The surface of the target that this binder covers is mostly greasy, with a polar edge. One side is a helix offering Met79, Ile80 and Leu83. The other is a strand and loop running through Val100, Pro102, Glu103 and Gly104, with Ala115 and Trp118 nearby. The target is a fasciclin-domain protein (Beta-Ig-H3/fasciclin family) from Euryarchaeota, and its sequence may be one domain of the full protein: MKSILATLRESGSFDVFLDLVRTAGMEERLSTEGPYTLFVPDDDAFHEISRPELEAIRRNADRLGDTLNYHIVPGVHSMIDLLGIRTLRSLQGGDLAVEVAPEGVLVNDVAVVEADAWCTNGICHAVSALLLPPVARAVAVHG

The binder is a nanobody, a single antibody domain that grips mainly through three loops, CDR1, CDR2 and CDR3. Numbering runs straight along each chain as shown. The starting design is: DVQLVESGGGLVQPGGSLRLSCAASESIAKIGVLAWYRQGPGEQRELVAVIFRNGIAFYADSVKGRFTISRDNAKNMVYLLMSNLRPEDTAVYYCNRLNAEPWGQGTQVTVSS

Modelled complex:
């Protein structure tokens, strides 16, 4: 059993996500911190976001950090645990909505495509698209 | 309103095997997630296995590798094959749609030497 970071590297299916993690300086978080639940887009998931939008996220350090932290939830939530949960609070501070559909589990309407990859510092679930944090700060200003 | 009736429980030795059955009053082909739960003496009911409409299944850590959930849509049946049973598996086992009420009577499984 390996850390989250090492597990993703060994898989070979998460190169785009790992590049974002390195760019954000967040490798230590995924190798030593936790325990965490990581919802991780595989390389195919990045076909769901336009290249200009992804580059806009990548070039903005605060936005990139927020986006990556939105994929991380404190604690270990296996697939079985997720079936009884409707909302999870991310490290970014925004909530993730969990829905059970007939064919699988959705997180913010994004499918979990592979689940229950156990790591030394948590658990990983592969998702079919990059999760984008809500614009909660703008809503609070209107408040 | 679908009714689900559990059967197949009994007394079994540690290391033994048992297959639980769950018969549905209506077609289960359209039901998305079917589940087995268990409730031990003085414990809360816990989810042990689920099976999605497409046949993909997930298990609680405590039973992973020992239990197998399956569904037979043609027979309107859900099964739980339990192997390498341990005393801590002793419980009343319930079949239901995920997160649904009401509960059936359940079927008692007792693992004792």
């Amino acid at each position: 059993m390996k850390s989250i970071l090492a597990t993703l590297r060994e898989s070979g299916s998460f190169d785009v996500f790992l590049d974002l993690v390195r760019t954000a300086g967040m490798e230590e978080r995924l190798s030593t911190e936790g325990p965490y639940t990581l919802f991780v887009p595989d390389d195919d998931a990045f076909h769901e976001i336009s290249r200009p939008e992804l580059e806009a996220i990548r070039r903005n350090a605060d936005r990139l950090g927020d986006t990556l932290n939105y994929h991380i939830v404190p604690g270990v939530h296996s697939m079985i645990d997720l079936l009884g949960i409707r909302t999870l609070r991310s490290l970014q501070g925004g909530d993730l909505a969990v829905e059970v559909a007939p064919e699988g589990v959705l997180v913010n309407d994004v499918a979990v495509v592979e689940a229950d990859a156990w790591c030394t510092n948590g658990i990983c679930h592969a998702v079919s698209a990059l999760l984008l944090p809500p614009v909660a700060r703008a809503v609070a200003v209107h408040g | 309103d679908v009714q689900l009736v559990e059967s197949g429980g009994g007394l079994v030795q540690p290391g033994g095997s048992l297959r639980l059955s769950c018969a549905a009053s209506e077609s289960i082909a359209k039901i998305g997630v079917l589940a087995w739960y268990r409730q031990g003496p003085g414990e809360q009911r816990e989810l042990v296995a689920v099976i999605f409409r497409n046949g993909i299944a997930f298990y609680a850590d405590s039973v992973k590798g020992r239990f197998t959930i399956s569904r037979d849509n043609a027979k309107n049946m859900v099964y739980l094959l339990m192997s390498n049973l341990r005393p801590e598996d002793t419980a009343v086992y319930y079949c239901n749609r995920l997160n649904a009420e009401p509960w059936g009577q359940g079927t008692q499984v007792t693992v004792s030497s």

Everything said here about structure and binding comes from computer prediction, not from experiment. In the starting model, the binder's Phe52, Arg53 and Asn54 meet the strand and loop, while Leu47, Val50, Phe58, Leu98 and Asn99 meet the helix. Each variant below is compared with the incumbent, the best design so far.

Problem: Positions 58 and 59 are neighbours in CDR2, holding Phe and Tyr. What happens with F58E + Y59I, which puts an acid where a ring was and removes a second ring?

Solution: The variant is predicted to destabilize the complex severely, so the starting design remains the incumbent. Phe58 packs on the target's Met79, Ile80 and Ala115, while Tyr59 only grazes Ile80. With the mutations, the model settles on no reliable placement, so no new contacts can be read. A likely reason is that a charged Glu is a poor match for such a greasy patch.

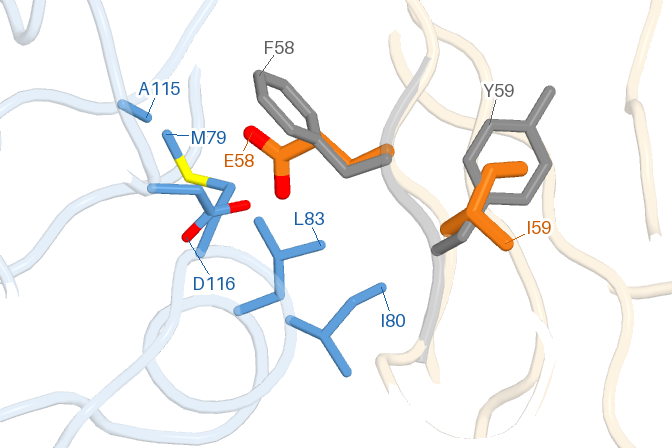
F58E + Y59I laid onto the earlier pose, with the old side chains gray, the new ones orange, and the target's residues, including Met79, Ile80 and Ala115, blue. Each close-up shows one of several predicted models, with close polar atoms joined by dashes; the text follows the consensus of the predictions, so the two can differ.

Problem: Now take three greasy binder residues, two in CDR2 and one in CDR3. Can the interface absorb V50W + F52N + L98Q?

Solution: The modelled interface deteriorates drastically, and the incumbent stays. Before the change, Val50 packs on the target's Leu83, Phe52 on Val100, Glu103 and Gly104, and Leu98 on Leu83 and Val100. Afterwards the predicted pose is too uncertain to interpret. Two polar side chains replacing greasy ones probably cost packing, though the bulky Trp50 may share the blame.

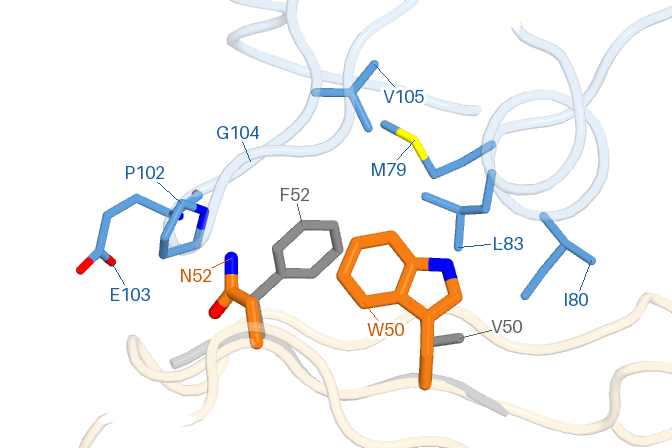
F52N and V50W laid onto the earlier pose, near the target's Leu83, Glu103 and Gly104.

Problem: Position 32 in CDR1 is a bare Gly, and position 58 still holds Phe. What does G32D + F58Y do, adding an acid at one site and a hydroxyl at the other?

Solution: This variant is predicted to bind more tightly, and it becomes the incumbent. Asp32 now packs on the target's Pro102, which Gly32 hardly reached. Tyr58 keeps Met79 but loses Ile80 and Ala115, and Arg53 gives up its contacts with Pro102. The tally is mixed; the new side chain at position 32 may compensate, but the two mutations are not separated.

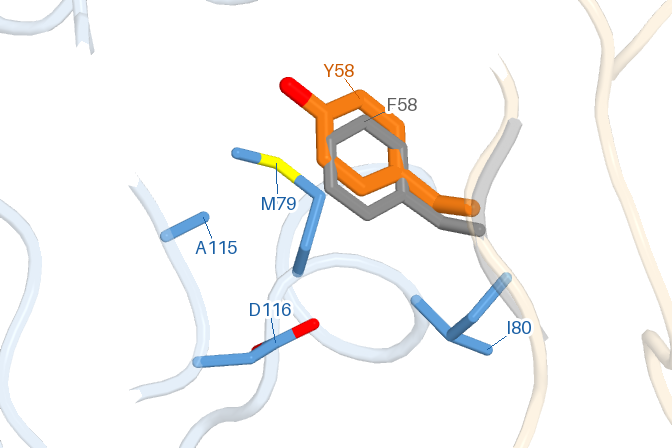
F58Y beside the target's Met79, Ile80 and Ala115.

Problem: Suppose position 58 returns to Phe while its CDR2 neighbour at 54 turns greasy: N54I + Y58F. Does the complex hold?

Solution: The modelled interaction gets much weaker, and the incumbent is kept. Asn54 uses its side chain to hydrogen-bond the backbone of the target's Glu103; Ile54 still packs on Glu103 but has no such bond. Phe58 keeps Met79 and even regains Ala115, so lost packing there does not explain the result. Ile's inability to hydrogen-bond through its side chain is one plausible cause.

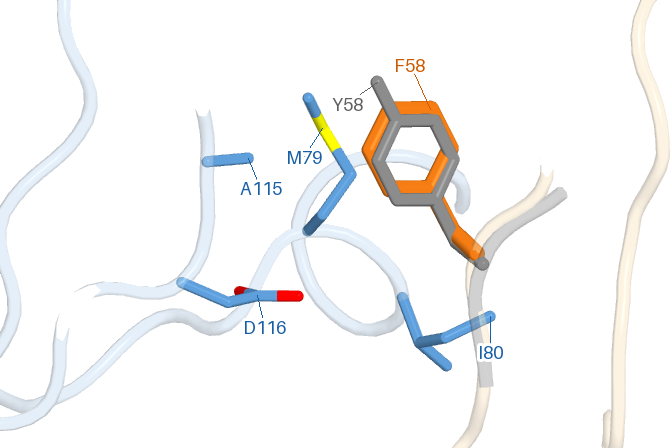
Y58F beside the target's Met79, Ile80 and Ala115.

Problem: Still in CDR2, how does the incumbent respond to I56R + Y58H, a new positive charge and a smaller, more polar ring?

Solution: It is predicted to bind more weakly, a plain loss, and the mutations are dropped. Ile56 merely brushes the target's Glu103, and Arg56 finds no lasting contact at all. His58 still packs on Met79, as Tyr58 did. The contacts hardly separate the two designs, but His may offer Met79 a less greasy partner than Tyr.

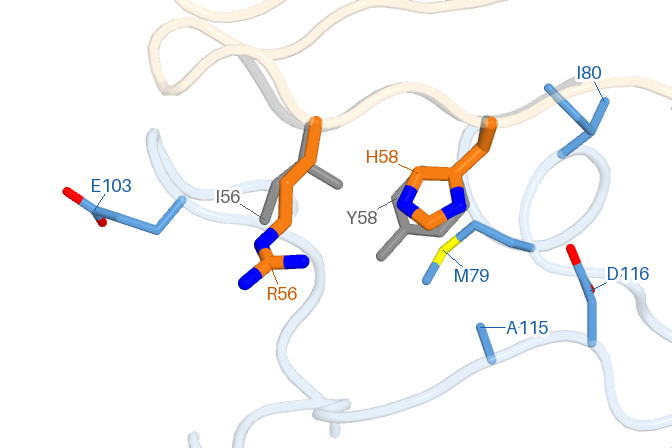
Y58H and I56R near the target's Met79 and Glu103.

Problem: Next comes a trio, N54S in CDR2 with N99Y + A100E in CDR3. Which way does N54S + N99Y + A100E push the prediction?

Solution: It is predicted to stabilize the complex, and the variant takes over as incumbent. Ser54 keeps the side-chain hydrogen bond to the backbone of the target's Glu103 and adds a backbone-to-backbone bond with Pro102. Asn99 hydrogen-bonds the backbone of Leu83; Tyr99 instead packs on Leu83 and Gly84. Position 100 touches nothing before or after. Tyr's large ring probably covers the greasy helix better, though its share of the gain is not isolated.

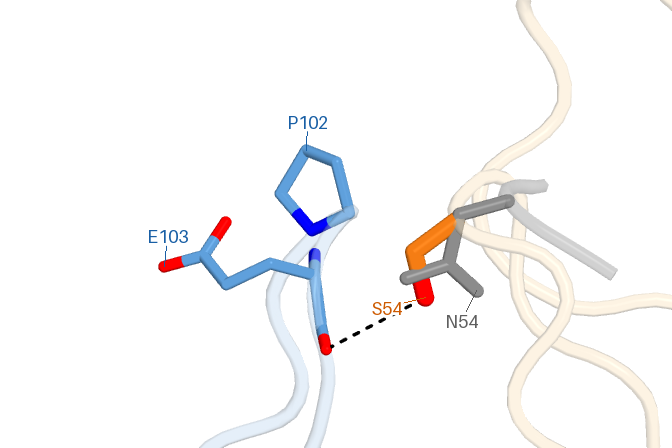
N54S beside the target's Pro102 and Glu103.

Problem: What if position 54 becomes long and positive, while three other loop residues turn small and polar: A29S + K30S + S54K + A57T?

Solution: The modelled interface improves again, and this variant is the new incumbent. Positions 29, 30 and 57 have no steady target contact in either design. Lys54 keeps the backbone bond with the target's Pro102 and packs on Pro102 and Glu103, though the side-chain hydrogen bond of Ser54 is gone. Phe52 also gains Pro102. Lys's positive charge near the acidic Glu103 is a likely help, but the four mutations arrive together.

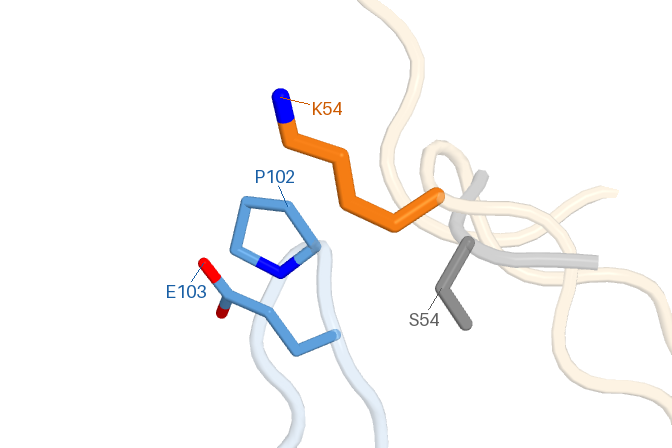
S54K beside the target's Pro102 and Glu103.

Problem: Consider trimming three side chains at once, one in each CDR: V33A + Y58T + Y99S. How much does size matter?

Solution: The variant is predicted to bind far more weakly, so the incumbent stands. Val33 packs on the target's Val100, but Ala33 only grazes it. Thr58 keeps Met79 and loses Ala115, while Ser99 barely meets Leu83, where Tyr99 packed firmly. Leu98 gains Val100, yet Phe52 loses Pro102. The shared theme is probably lost greasy surface, with no way to rank the three.

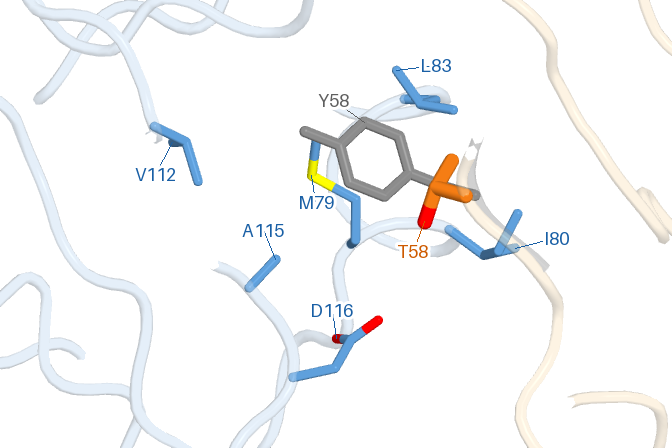
Y58T near the target's Met79, Leu83 and Ala115.

Problem: One change in CDR1 keeps the charge and lengthens the side chain; one in CDR2 removes a charge. What follows from D32E + K54I?

Solution: The modelled interaction weakens greatly, and neither mutation is carried forward. Glu32 packs on the target's Pro102 just as Asp32 does. Ile54 holds on to Glu103 but loses Pro102, including the backbone bond. Phe52 and Arg53 also let go of Pro102, and Leu98's new contact with Val100 does not make up for it. Losing Lys's positive charge beside Glu103 may contribute.

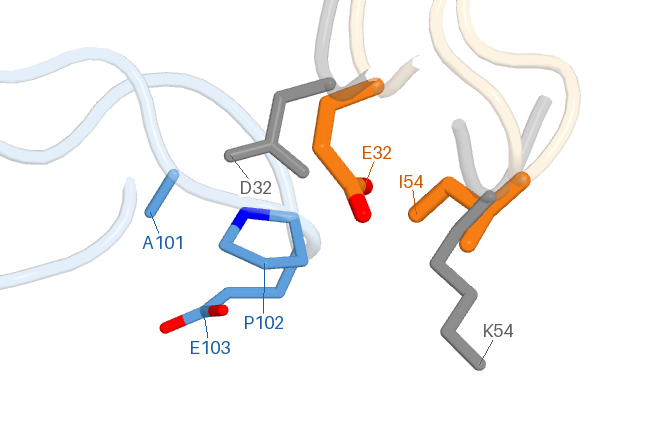
K54I and D32E near the target's Pro102 and Glu103.

Problem: How far can charge be rearranged across CDR1 and CDR2? The variant is D32E + V33R + R53A + Y58K.

Solution: Too far, it seems: the complex is predicted to be heavily destabilized, and the incumbent remains. It had Asp32 and Arg53 on the target's Pro102, Val33 on Val100, and Tyr58 on Met79 and Ala115. The new model gives no dependable pose to compare. Placing charged Arg33 and Lys58 against greasy residues is a plausible cause.

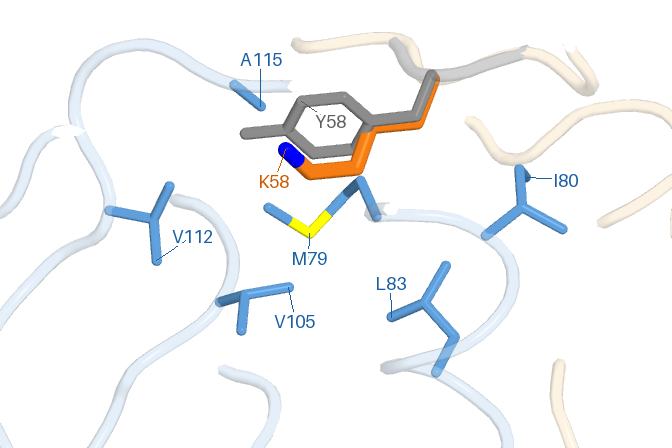
Y58K laid onto the earlier pose, near the target's Met79, Ile80 and Ala115.

Problem: Val33 gains one carbon, and position 54 goes back to the starting Asn. Does V33I + K54N help or hurt?

Solution: The modelled interface deteriorates, clearly but not drastically, and the incumbent is retained. Ile33 only skims the target's Val100 and Ala101, where Val33 packed. Asn54 hydrogen-bonds the backbone of Glu103 through its side chain but loses the backbone bond and packing at Pro102. Tyr58 gains Ile80 and Tyr99 gains a bond to Gly84, while Phe52 and Arg53 lose Pro102. The shorter, uncharged Asn probably serves this edge less well than Lys.

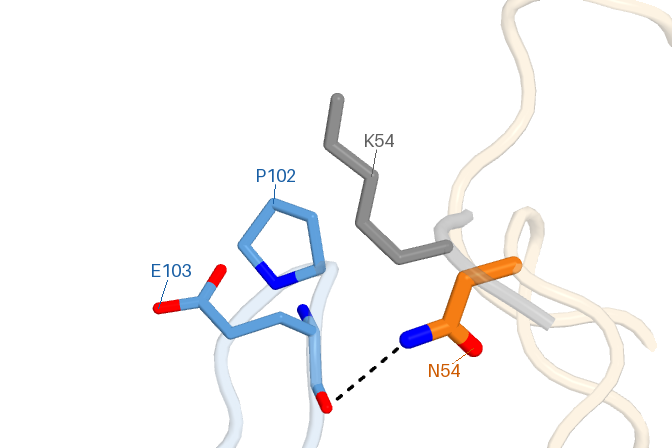
K54N beside the target's Pro102 and Glu103.

Problem: Four positions across all three CDRs change in D32Y + K54L + L98R + Y99F. Can a mostly greasy set carry one new Arg?

Solution: The prediction says no: binding is expected to be far weaker, and the incumbent is unchanged. There, Asp32 and Lys54 meet the target's Pro102, Lys54 also reaches Glu103, and Leu98 and Tyr99 pack on Leu83. The variant yields no trustworthy pose. A charged Arg98 facing greasy Leu83 is one likely problem among four mutations.

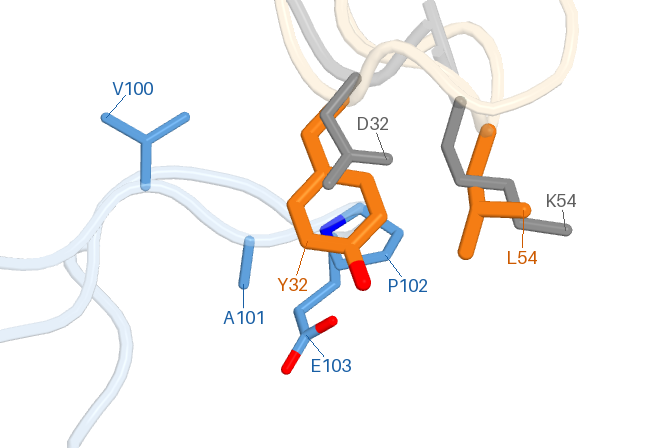
K54L and D32Y near the target's Val100, Pro102 and Glu103.

Problem: What becomes of the helix side with V50I + Y58R + L98Y, a slightly larger aliphatic, a charge and a ring?

Solution: The modelled interface deteriorates sharply, leaving the incumbent in place. Val50 and Leu98 both pack on the target's Leu83, and Tyr58 covers Met79 and Ala115. Once mutated, they have no confidently predicted positions. Arg58's charge probably suits this greasy patch badly, though the changes in size at 50 and 98 could matter too.

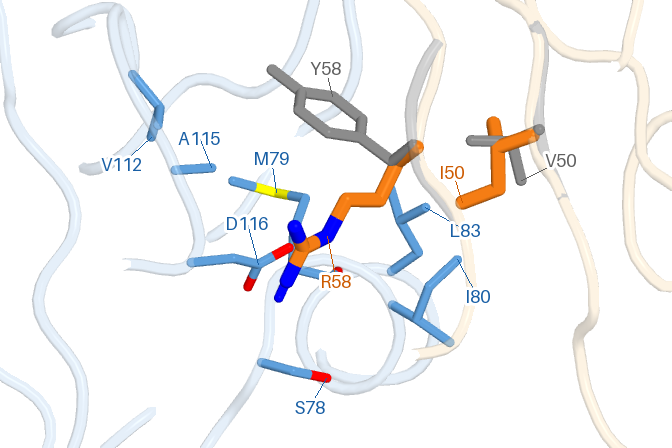
Y58R and V50I laid onto the earlier pose, near the target's Met79, Ile80 and Leu83.

Problem: Two contact positions return to their starting residues in K54N + Y99N. Is anything lost?

Solution: Yes, the variant is predicted to bind more weakly, by a plain margin, and the incumbent holds. Asn54 trades the backbone bond and packing at the target's Pro102 and Glu103 for a side-chain hydrogen bond to Glu103's backbone. Asn99 likewise bonds to Leu83's backbone but no longer packs there, and Phe52 loses Pro102. Polar bonds apparently do not repay the lost packing.

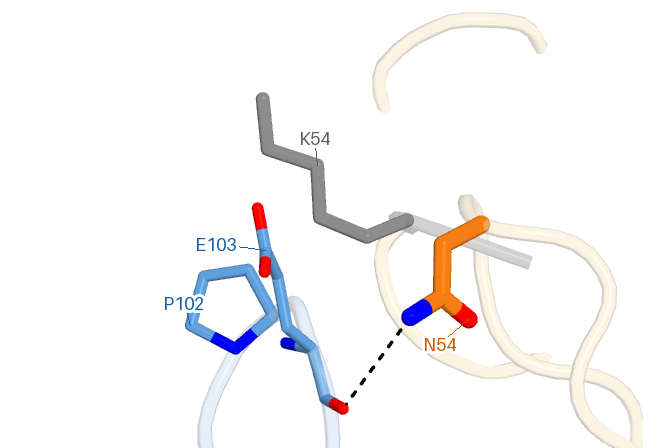
K54N beside the target's Pro102 and Glu103.

Problem: Rings are shuffled within CDR2 by F52V + K54Y + Y59F. Does it matter where the aromatic sits?

Solution: The complex is predicted to be strongly destabilized, and the incumbent stays. Phe52 packs on the target's Val100, Pro102, Gly104 and Val105; Val52 keeps only Pro102. Tyr54 preserves every contact Lys54 had, and position 59 grazes Ile80 either way. Tyr58 shifts from Ala115 to Val105. The smaller Val52 probably leaves part of the strand uncovered, though Tyr54 also lacks Lys's charge.

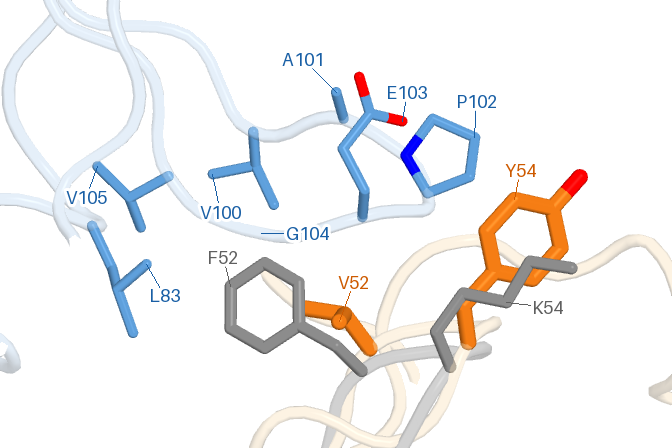
F52V and K54Y near the target's Val100, Pro102, Glu103 and Val105.

Problem: Finally, four positions in CDR1 and CDR2 change together: V33I + R53I + K54N + Y58H. What does the model make of them?

Solution: The modelled interaction becomes far weaker, and the incumbent is not replaced. Ile33 only skims the target's Val100 and Ala101, and Ile53 keeps Pro102. Asn54 stays on Glu103 but loses Pro102, while His58 keeps Met79 and loses Ala115. Phe52 also loses Val105, and Leu98 loses Leu83. Packing thins out in several places, probably because the new side chains fit less well together.

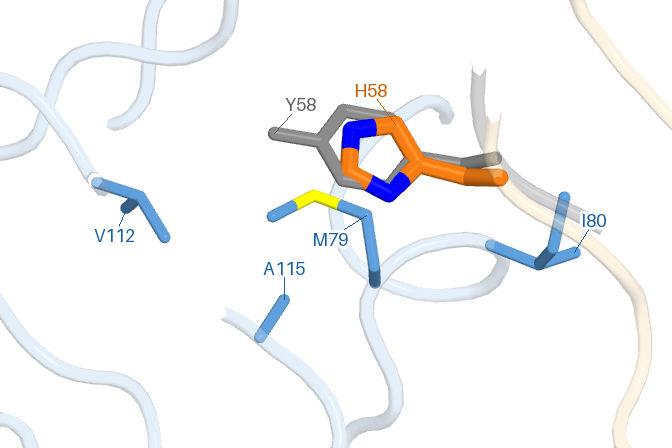
Y58H near the target's Met79, Ile80 and Ala115.

The overall best is therefore the incumbent that gained Lys54, which also carries Asp32, Tyr58 and Tyr99 from earlier rounds. It is predicted to bind far more tightly than the starting design: DVQLVESGGGLVQPGGSLRLSCAASESISSIDVLAWYRQGPGEQRELVAVIFRKGITYYADSVKGRFTISRDNAKNMVYLLMSNLRPEDTAVYYCNRLYEEPWGQGTQVTVSS

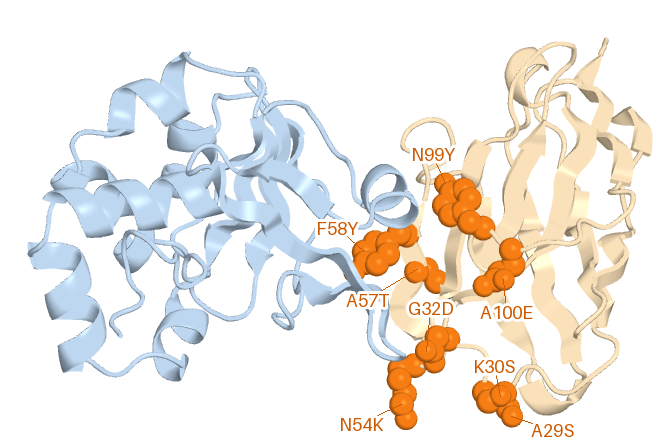
The whole final complex, with the target pale blue, the binder pale orange, and side chains that differ from the start shown as orange spheres.

What does this target want from a binder? Against the helix, the predictions favor greasy or aromatic side chains: Val50 and Leu98 on Leu83, Tyr99 on Leu83 and Gly84, and Tyr58 on Met79 and Ala115. Every tested replacement of these final residues came in a losing variant, including the charged ones at 58 and 98. Against the strand, they favor Val33 and a full-sized Phe52. At the polar edge, Lys54 is favored beside Pro102 and Glu103; Asn, Ile, Leu and Tyr there all accompanied losses. Asp32 sits well on Pro102, but Glu makes the same contact, so its advantage is unsettled. Leu47, Asp61 and Lys64, which the final model places on Ile80 and Leu83, on Trp118, and in a salt bridge with Asp116, were never varied. What the predictions advise against is charge on the greasy patch and trimmed side chains at the packing positions. Since mutations always came in groups, each of these lessons is a lead, not a proof.